Biochemist: The target is a STAS domain-containing protein from Streptomycetaceae: MLDVAGDLVQGTGPLLHAAVTGALTTHPSPRELLMDLSELRFCDSGGLNALVRAHRHAREAGTELHLLNPTTPVAFLLHLTGMAQVLRVSPDPAAATIHGAAGAP

The starting antibody Fv, with heavy (HC) and light (LC) chains each numbered sequentially, is: VH: QVQLVQSGAEVKKPGASVKVSCKASGYTFTSYAINWVRQAPGQGLEWMGLIIPQVDFANYAQKLQGRVTMTTDTSTSTAYMELRSLRSDDTAVYYCARVDKTPFYAYWGQGTLVTVSS VL: DIQMTQSPSSLSASVGDRVTITCKASQNIYSYLGWYQQKPGKAPKRLIYSASNLDSGVPSRFSGSGSGTEFTLTISNLQPEDFATYYCQQALQGPYTFGQGTKLEIK

Structural biologist: Every structure and outcome here is a computed prediction, with no experimental confirmation.

Biochemist: Hypothetically, would glycine in place of HC Asp100, in CDR-H3, make binding worse or better?

Structural biologist: Better, by prediction. Aspartate hydrogen-bonds to target His79 and Gly103 and rests against Ala102, whereas glycine only grazes Leu80 and Pro105. Lost contacts don't explain a gain, though glycine may free the loop or avoid burying a charge. The mutation is kept.

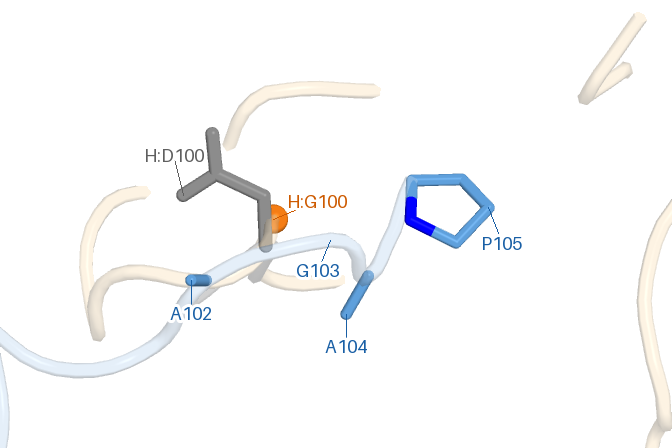
Glycine (new, orange) in place of HC Asp100 (old, gray), with target Ala102 to Pro105 (blue). In every panel, a dashed line is a polar contact in that particular model; only those that persist from model to model count as bonds in the text.

Biochemist: Is a candidate with histidine in place of HC Gly100 a stronger binder?

Structural biologist: No, it's predicted to be weaker. Histidine lies against target Pro105, but HC Ala33 loses its backbone hydrogen bond with target Leu80. Like aspartate, it may be too bulky here.

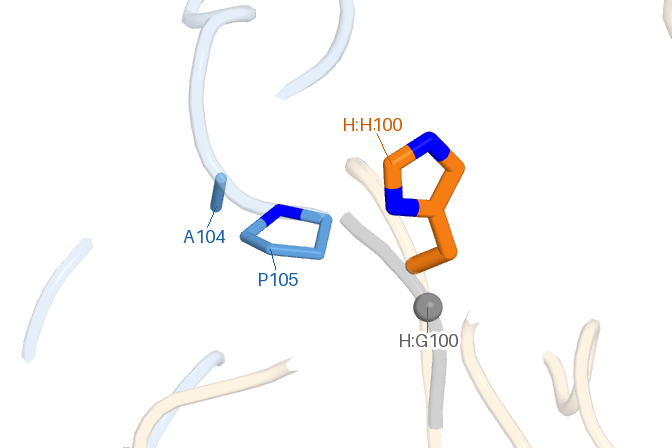
Histidine in place of HC Gly100, with target Ala104 and Pro105.

Biochemist: Is binding better with serine in place of LC Gly94, in CDR-L3, or not?

Structural biologist: It's worse in the model. Glycine only brushes target Ala84 and Gln85, while serine presses against Gln85 and hydrogen-bonds to its backbone. The added contacts leave the decline unexplained.

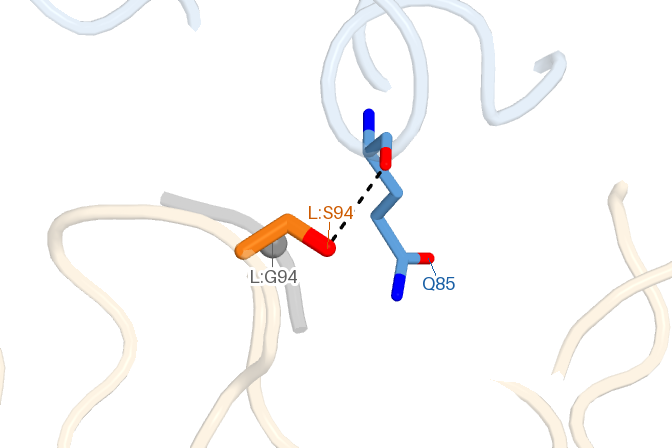
Serine in place of LC Gly94, with target Gln85.

Biochemist: Does leucine in place of LC Tyr30, in CDR-L1, strengthen binding?

Structural biologist: No, predicted binding stays about the same, so tyrosine remains. Its ring rests on target Pro93. Leucine finds no lasting partner, though LC Tyr32 picks up target Asp92.

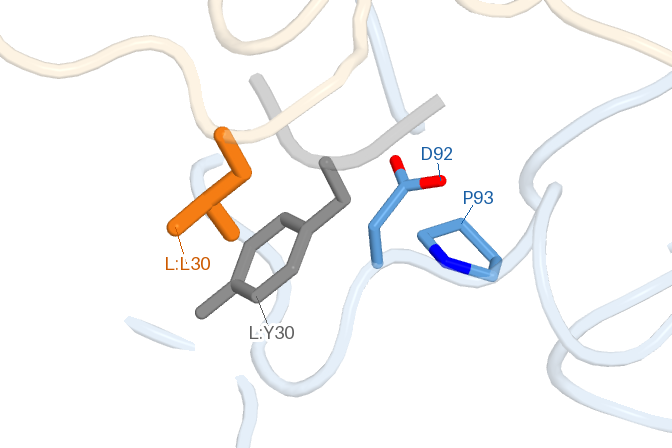
Leucine in place of LC Tyr30, with target Asp92 and Pro93.

Biochemist: Would serine in place of HC Val55, in CDR-H2, hurt or help?

Structural biologist: It's predicted to hurt badly. Valine sits against Leu48 and Asn49 on a target helix. Serine touches Val52 instead, and HC Ile52 loses target Thr81. A small polar side chain probably covers this largely nonpolar patch poorly.

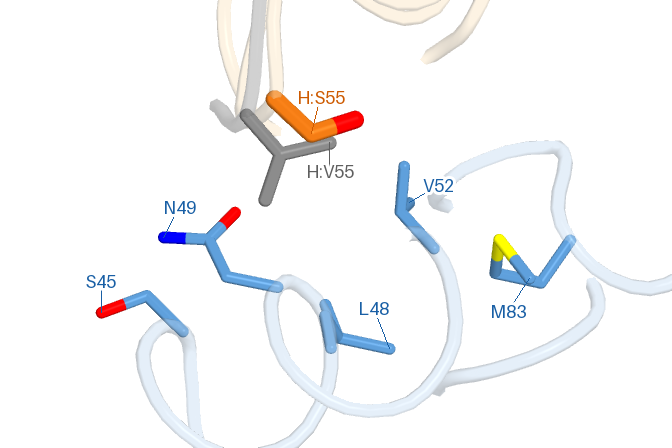
Serine in place of HC Val55, with target Leu48, Asn49 and Val52.

Biochemist: Is a candidate with aspartate in place of HC Gly100 and asparagine in place of LC Tyr96 stronger?

Structural biologist: No, it's modelled as weaker. Aspartate recovers its contacts with target His79, Ala102 and Gly103, while asparagine scarcely reaches target Gln85, where the tyrosine rests. Aspartate alone already trails glycine, so asparagine's share is unclear.

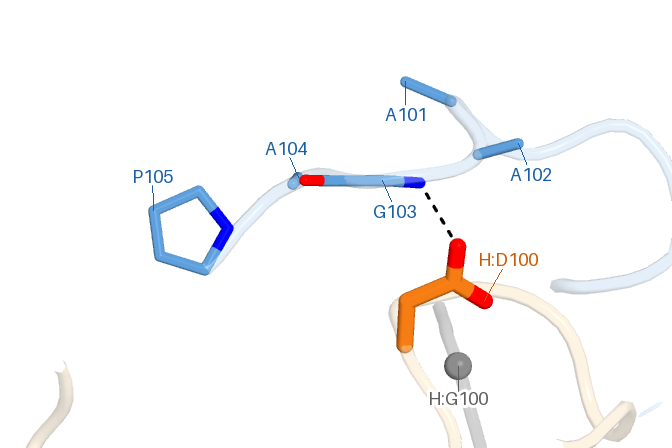
Aspartate in place of HC Gly100, with target Ala101 to Pro105.

Biochemist: With phenylalanine in place of LC Tyr30, is binding better or not?

Structural biologist: Not better; the prediction is essentially unchanged, and tyrosine stays. The contact with target Pro93 disappears again, while LC Tyr32 and Leu92 meet target Asp92. Touching Pro93 seems dispensable.

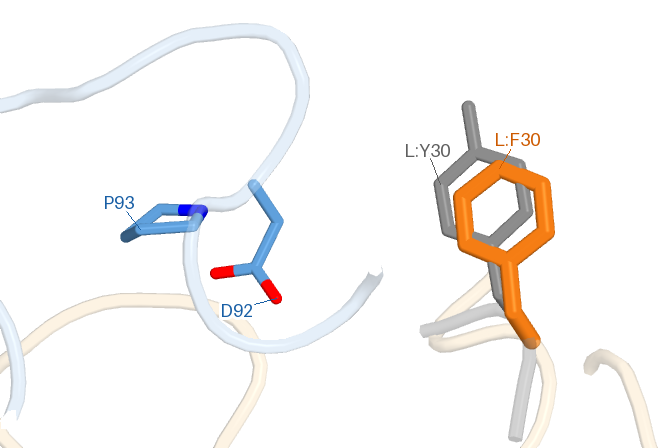
Phenylalanine in place of LC Tyr30, with target Asp92 and Pro93.

Biochemist: Does tyrosine in place of HC Leu50, in CDR-H2, strengthen binding?

Structural biologist: No, predicted binding gets far weaker. Leucine fits against target Gln85, but tyrosine yields no reliable arrangement of the complex. Its large ring may not fit, though that is only a guess.

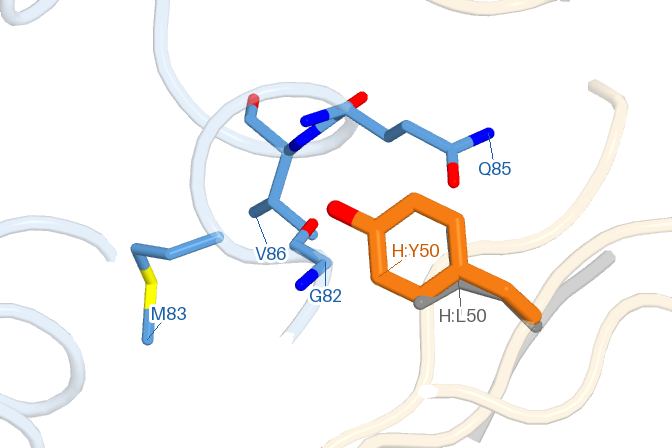
Tyrosine in place of HC Leu50, laid onto the earlier design's pose, with target Gly82, Met83, Gln85 and Val86.

Biochemist: Would isoleucine in place of HC Gln54, with arginine in place of HC Lys101, make binding worse or better?

Structural biologist: Better, by prediction, and both join the best design so far. In CDR-H2, isoleucine keeps glutamine's contacts with target Ser45 and Leu48 and adds Thr81. In CDR-H3, lysine only skims the target, whereas arginine lies along its C-terminal tail, hydrogen-bonding to the Gly103 backbone and using its own backbone to bond with His79, Ala104 and Pro105. Either nonpolar packing or tail binding could be responsible.

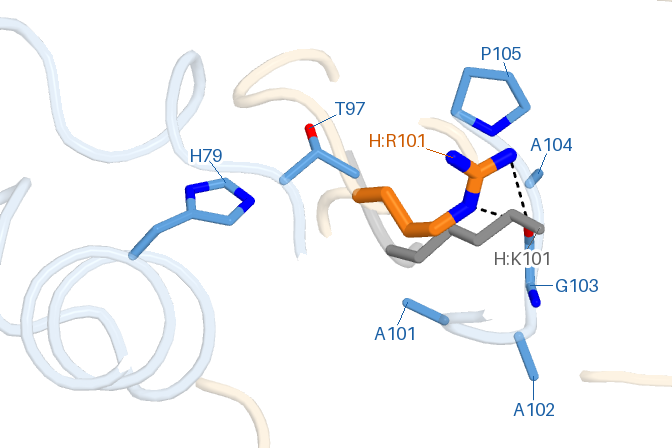
Arginine in place of HC Lys101, with target His79 and Ala101 to Pro105.

Biochemist: Is the variant with valine in place of HC Leu50 a stronger binder?

Structural biologist: No, it's expected to bind about as well, so leucine stays. Leucine contacts target Gly82 and Gln85, while the shorter valine just grazes Gln85 and Val86. This site seems to tolerate shrinking better than enlarging.

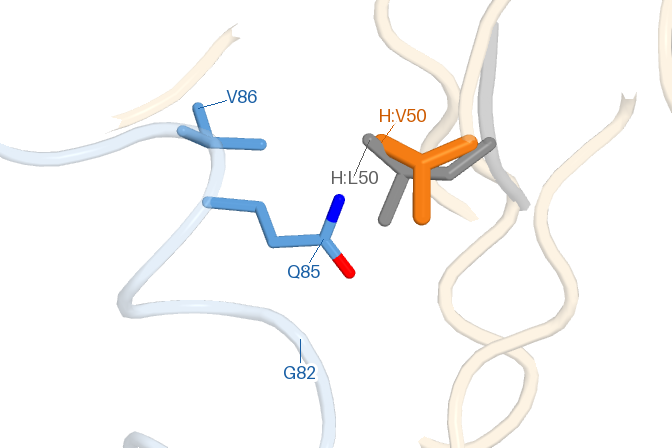
Valine in place of HC Leu50, with target Gly82, Gln85 and Val86.

Biochemist: Is binding better with leucine in place of HC Tyr32, in CDR-H1?

Structural biologist: No, it's computed to be worse. Both side chains meet target Leu80, so the contacts don't show why. The broad aromatic ring may cover it better.

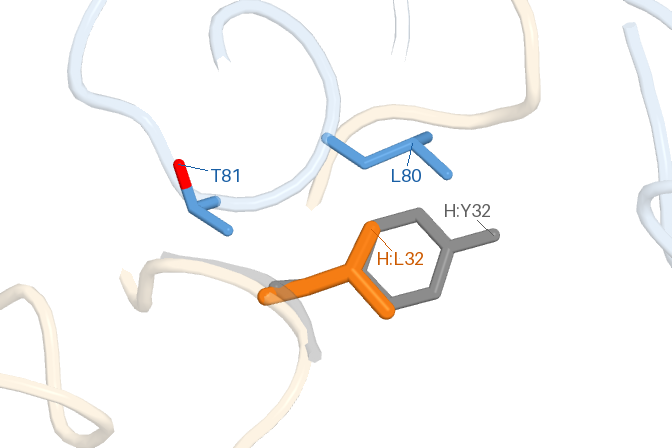
Leucine in place of HC Tyr32, with target Leu80 and Thr81.

Biochemist: Does valine in place of HC Pro53, in CDR-H2, strengthen binding?

Structural biologist: Yes, it strengthens predicted binding and is carried forward. Neither residue touches the target consistently. HC Val55 loses target Val52, but HC Ala33 regains its backbone bond with target Leu80, absent in the previous best design. That bond also returns with HC Val50, without benefit, so removing proline's constraint may help by resettling the loop.

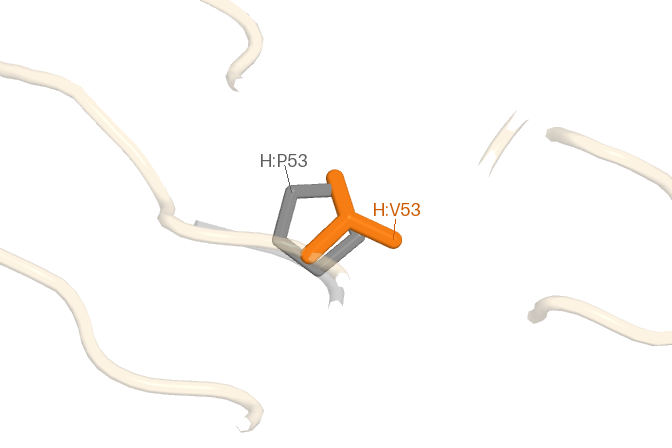
Valine in place of HC Pro53, with no target residue near enough to draw.

Biochemist: In this new background, would serine in place of LC Gly94 make binding worse or better?

Structural biologist: Worse again, the model says. Serine once more turns a faint touch on target Gln85 into packing and a hydrogen bond, while HC Tyr107 loses its bond to target Ala104. Perhaps the loop needs glycine's flexibility.

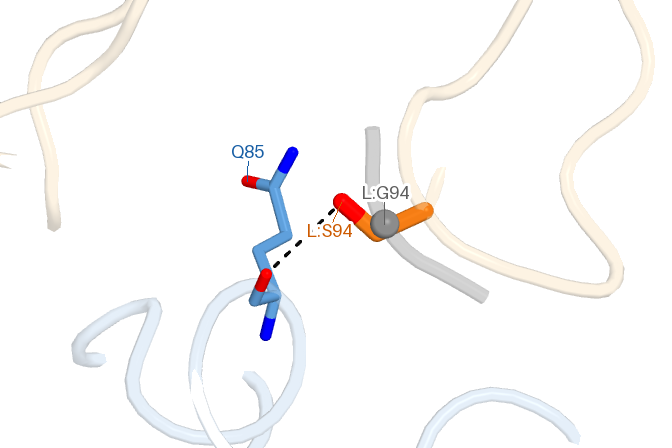
Serine in place of LC Gly94, with target Gln85.

Biochemist: Is a candidate with histidine in place of HC Arg101 stronger?

Structural biologist: No, it's predicted to bind about as well, and arginine stays. Histidine gives up the side-chain hydrogen bonds to target Ala101 and Gly103, but still meets Phe76 and keeps the backbone bonds to His79, Ala104 and Pro105. Those shared contacts may matter more than charge.

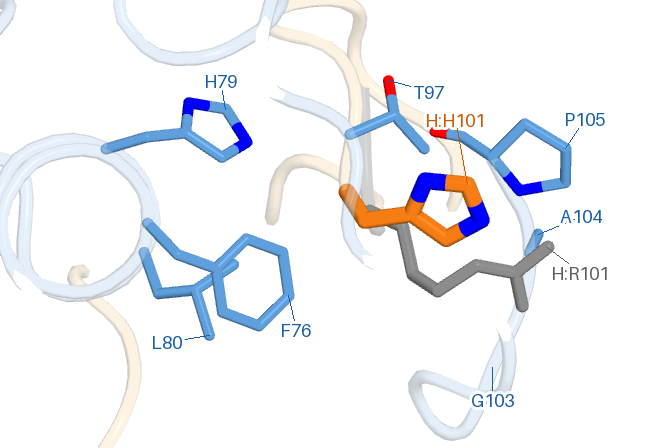
Histidine in place of HC Arg101, with target Phe76, His79 and Gly103 to Pro105.

Biochemist: With asparagine in place of both HC Phe57 and HC Thr102, is binding better or not?

Structural biologist: It's predicted to be worse. In CDR-H2, phenylalanine spans target Val52, His55, Arg56 and Val86, while asparagine retains only Val52. In CDR-H3, Asn102 trades threonine's hold on target Pro105 for a bond to His79, and HC Arg101 loses part of its grip on the tail. Either mutation could account for the drop.

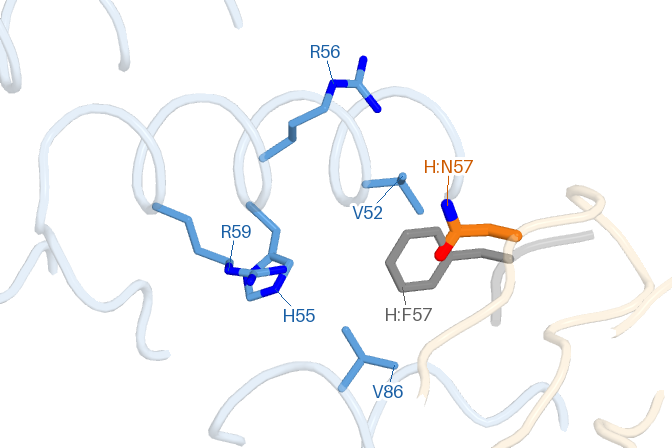
Asparagine in place of HC Phe57, with target Val52, His55, Arg56 and Val86.

Biochemist: Does methionine in place of LC Leu92, in CDR-L3, strengthen binding?

Structural biologist: No, modelled binding stays about the same, and leucine remains. Leucine leans on target Asp92, which methionine hardly reaches, so that contact probably contributes little.

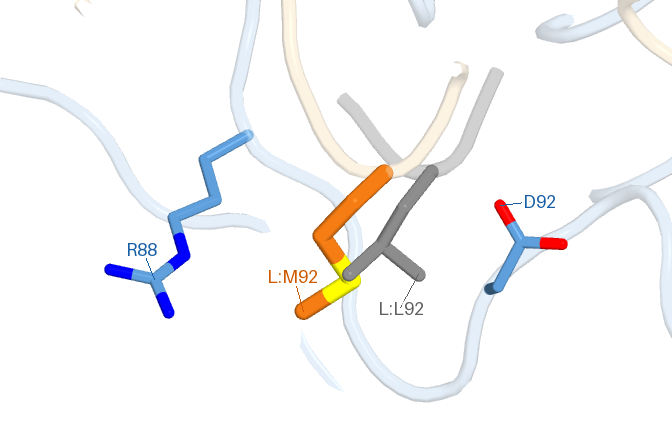
Methionine in place of LC Leu92, with target Arg88 and Asp92.

Biochemist: Which design comes out best overall?

Structural biologist: The one carrying HC Val53, Ile54, Gly100 and Arg101, predicted to bind far better than the start: VH: QVQLVQSGAEVKKPGASVKVSCKASGYTFTSYAINWVRQAPGQGLEWMGLIIVIVDFANYAQKLQGRVTMTTDTSTSTAYMELRSLRSDDTAVYYCARVGRTPFYAYWGQGTLVTVSS VL: DIQMTQSPSSLSASVGDRVTITCKASQNIYSYLGWYQQKPGKAPKRLIYSASNLDSGVPSRFSGSGSGTEFTLTISNLQPEDFATYYCQQALQGPYTFGQGTKLEIK

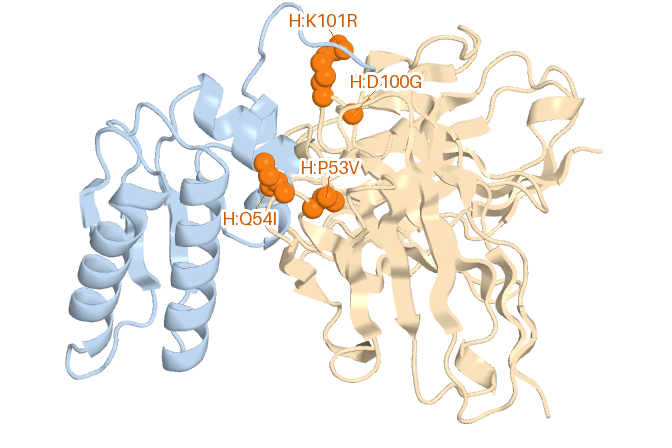
The final complex, target pale blue and binder pale orange, with side chains that differ from the start as orange spheres.

Biochemist: So what does this target want from a binder?

Structural biologist: The predictions favor nonpolar CDR-H2 side chains against its helices, most clearly HC Val55 on target Leu48 and Asn49, with HC Ile52, Ile54 and Phe57 alongside, though their individual contributions are untested. They favor valine over proline at HC 53, leucine or valine at HC 50 near target Gln85, and HC Tyr32 on target Leu80. In CDR-H3, they favor glycine at 100, with arginine or histidine at 101 bonding through its backbone to target His79 and the tail. LC 30 and 92 look tolerant.

They disfavor tyrosine at HC 50, serine at HC 55 or LC 94, leucine at HC 32, aspartate or histidine at HC 100, and the paired asparagines at HC 57 and 102. An extra hydrogen bond alone is no guarantee of better predicted binding.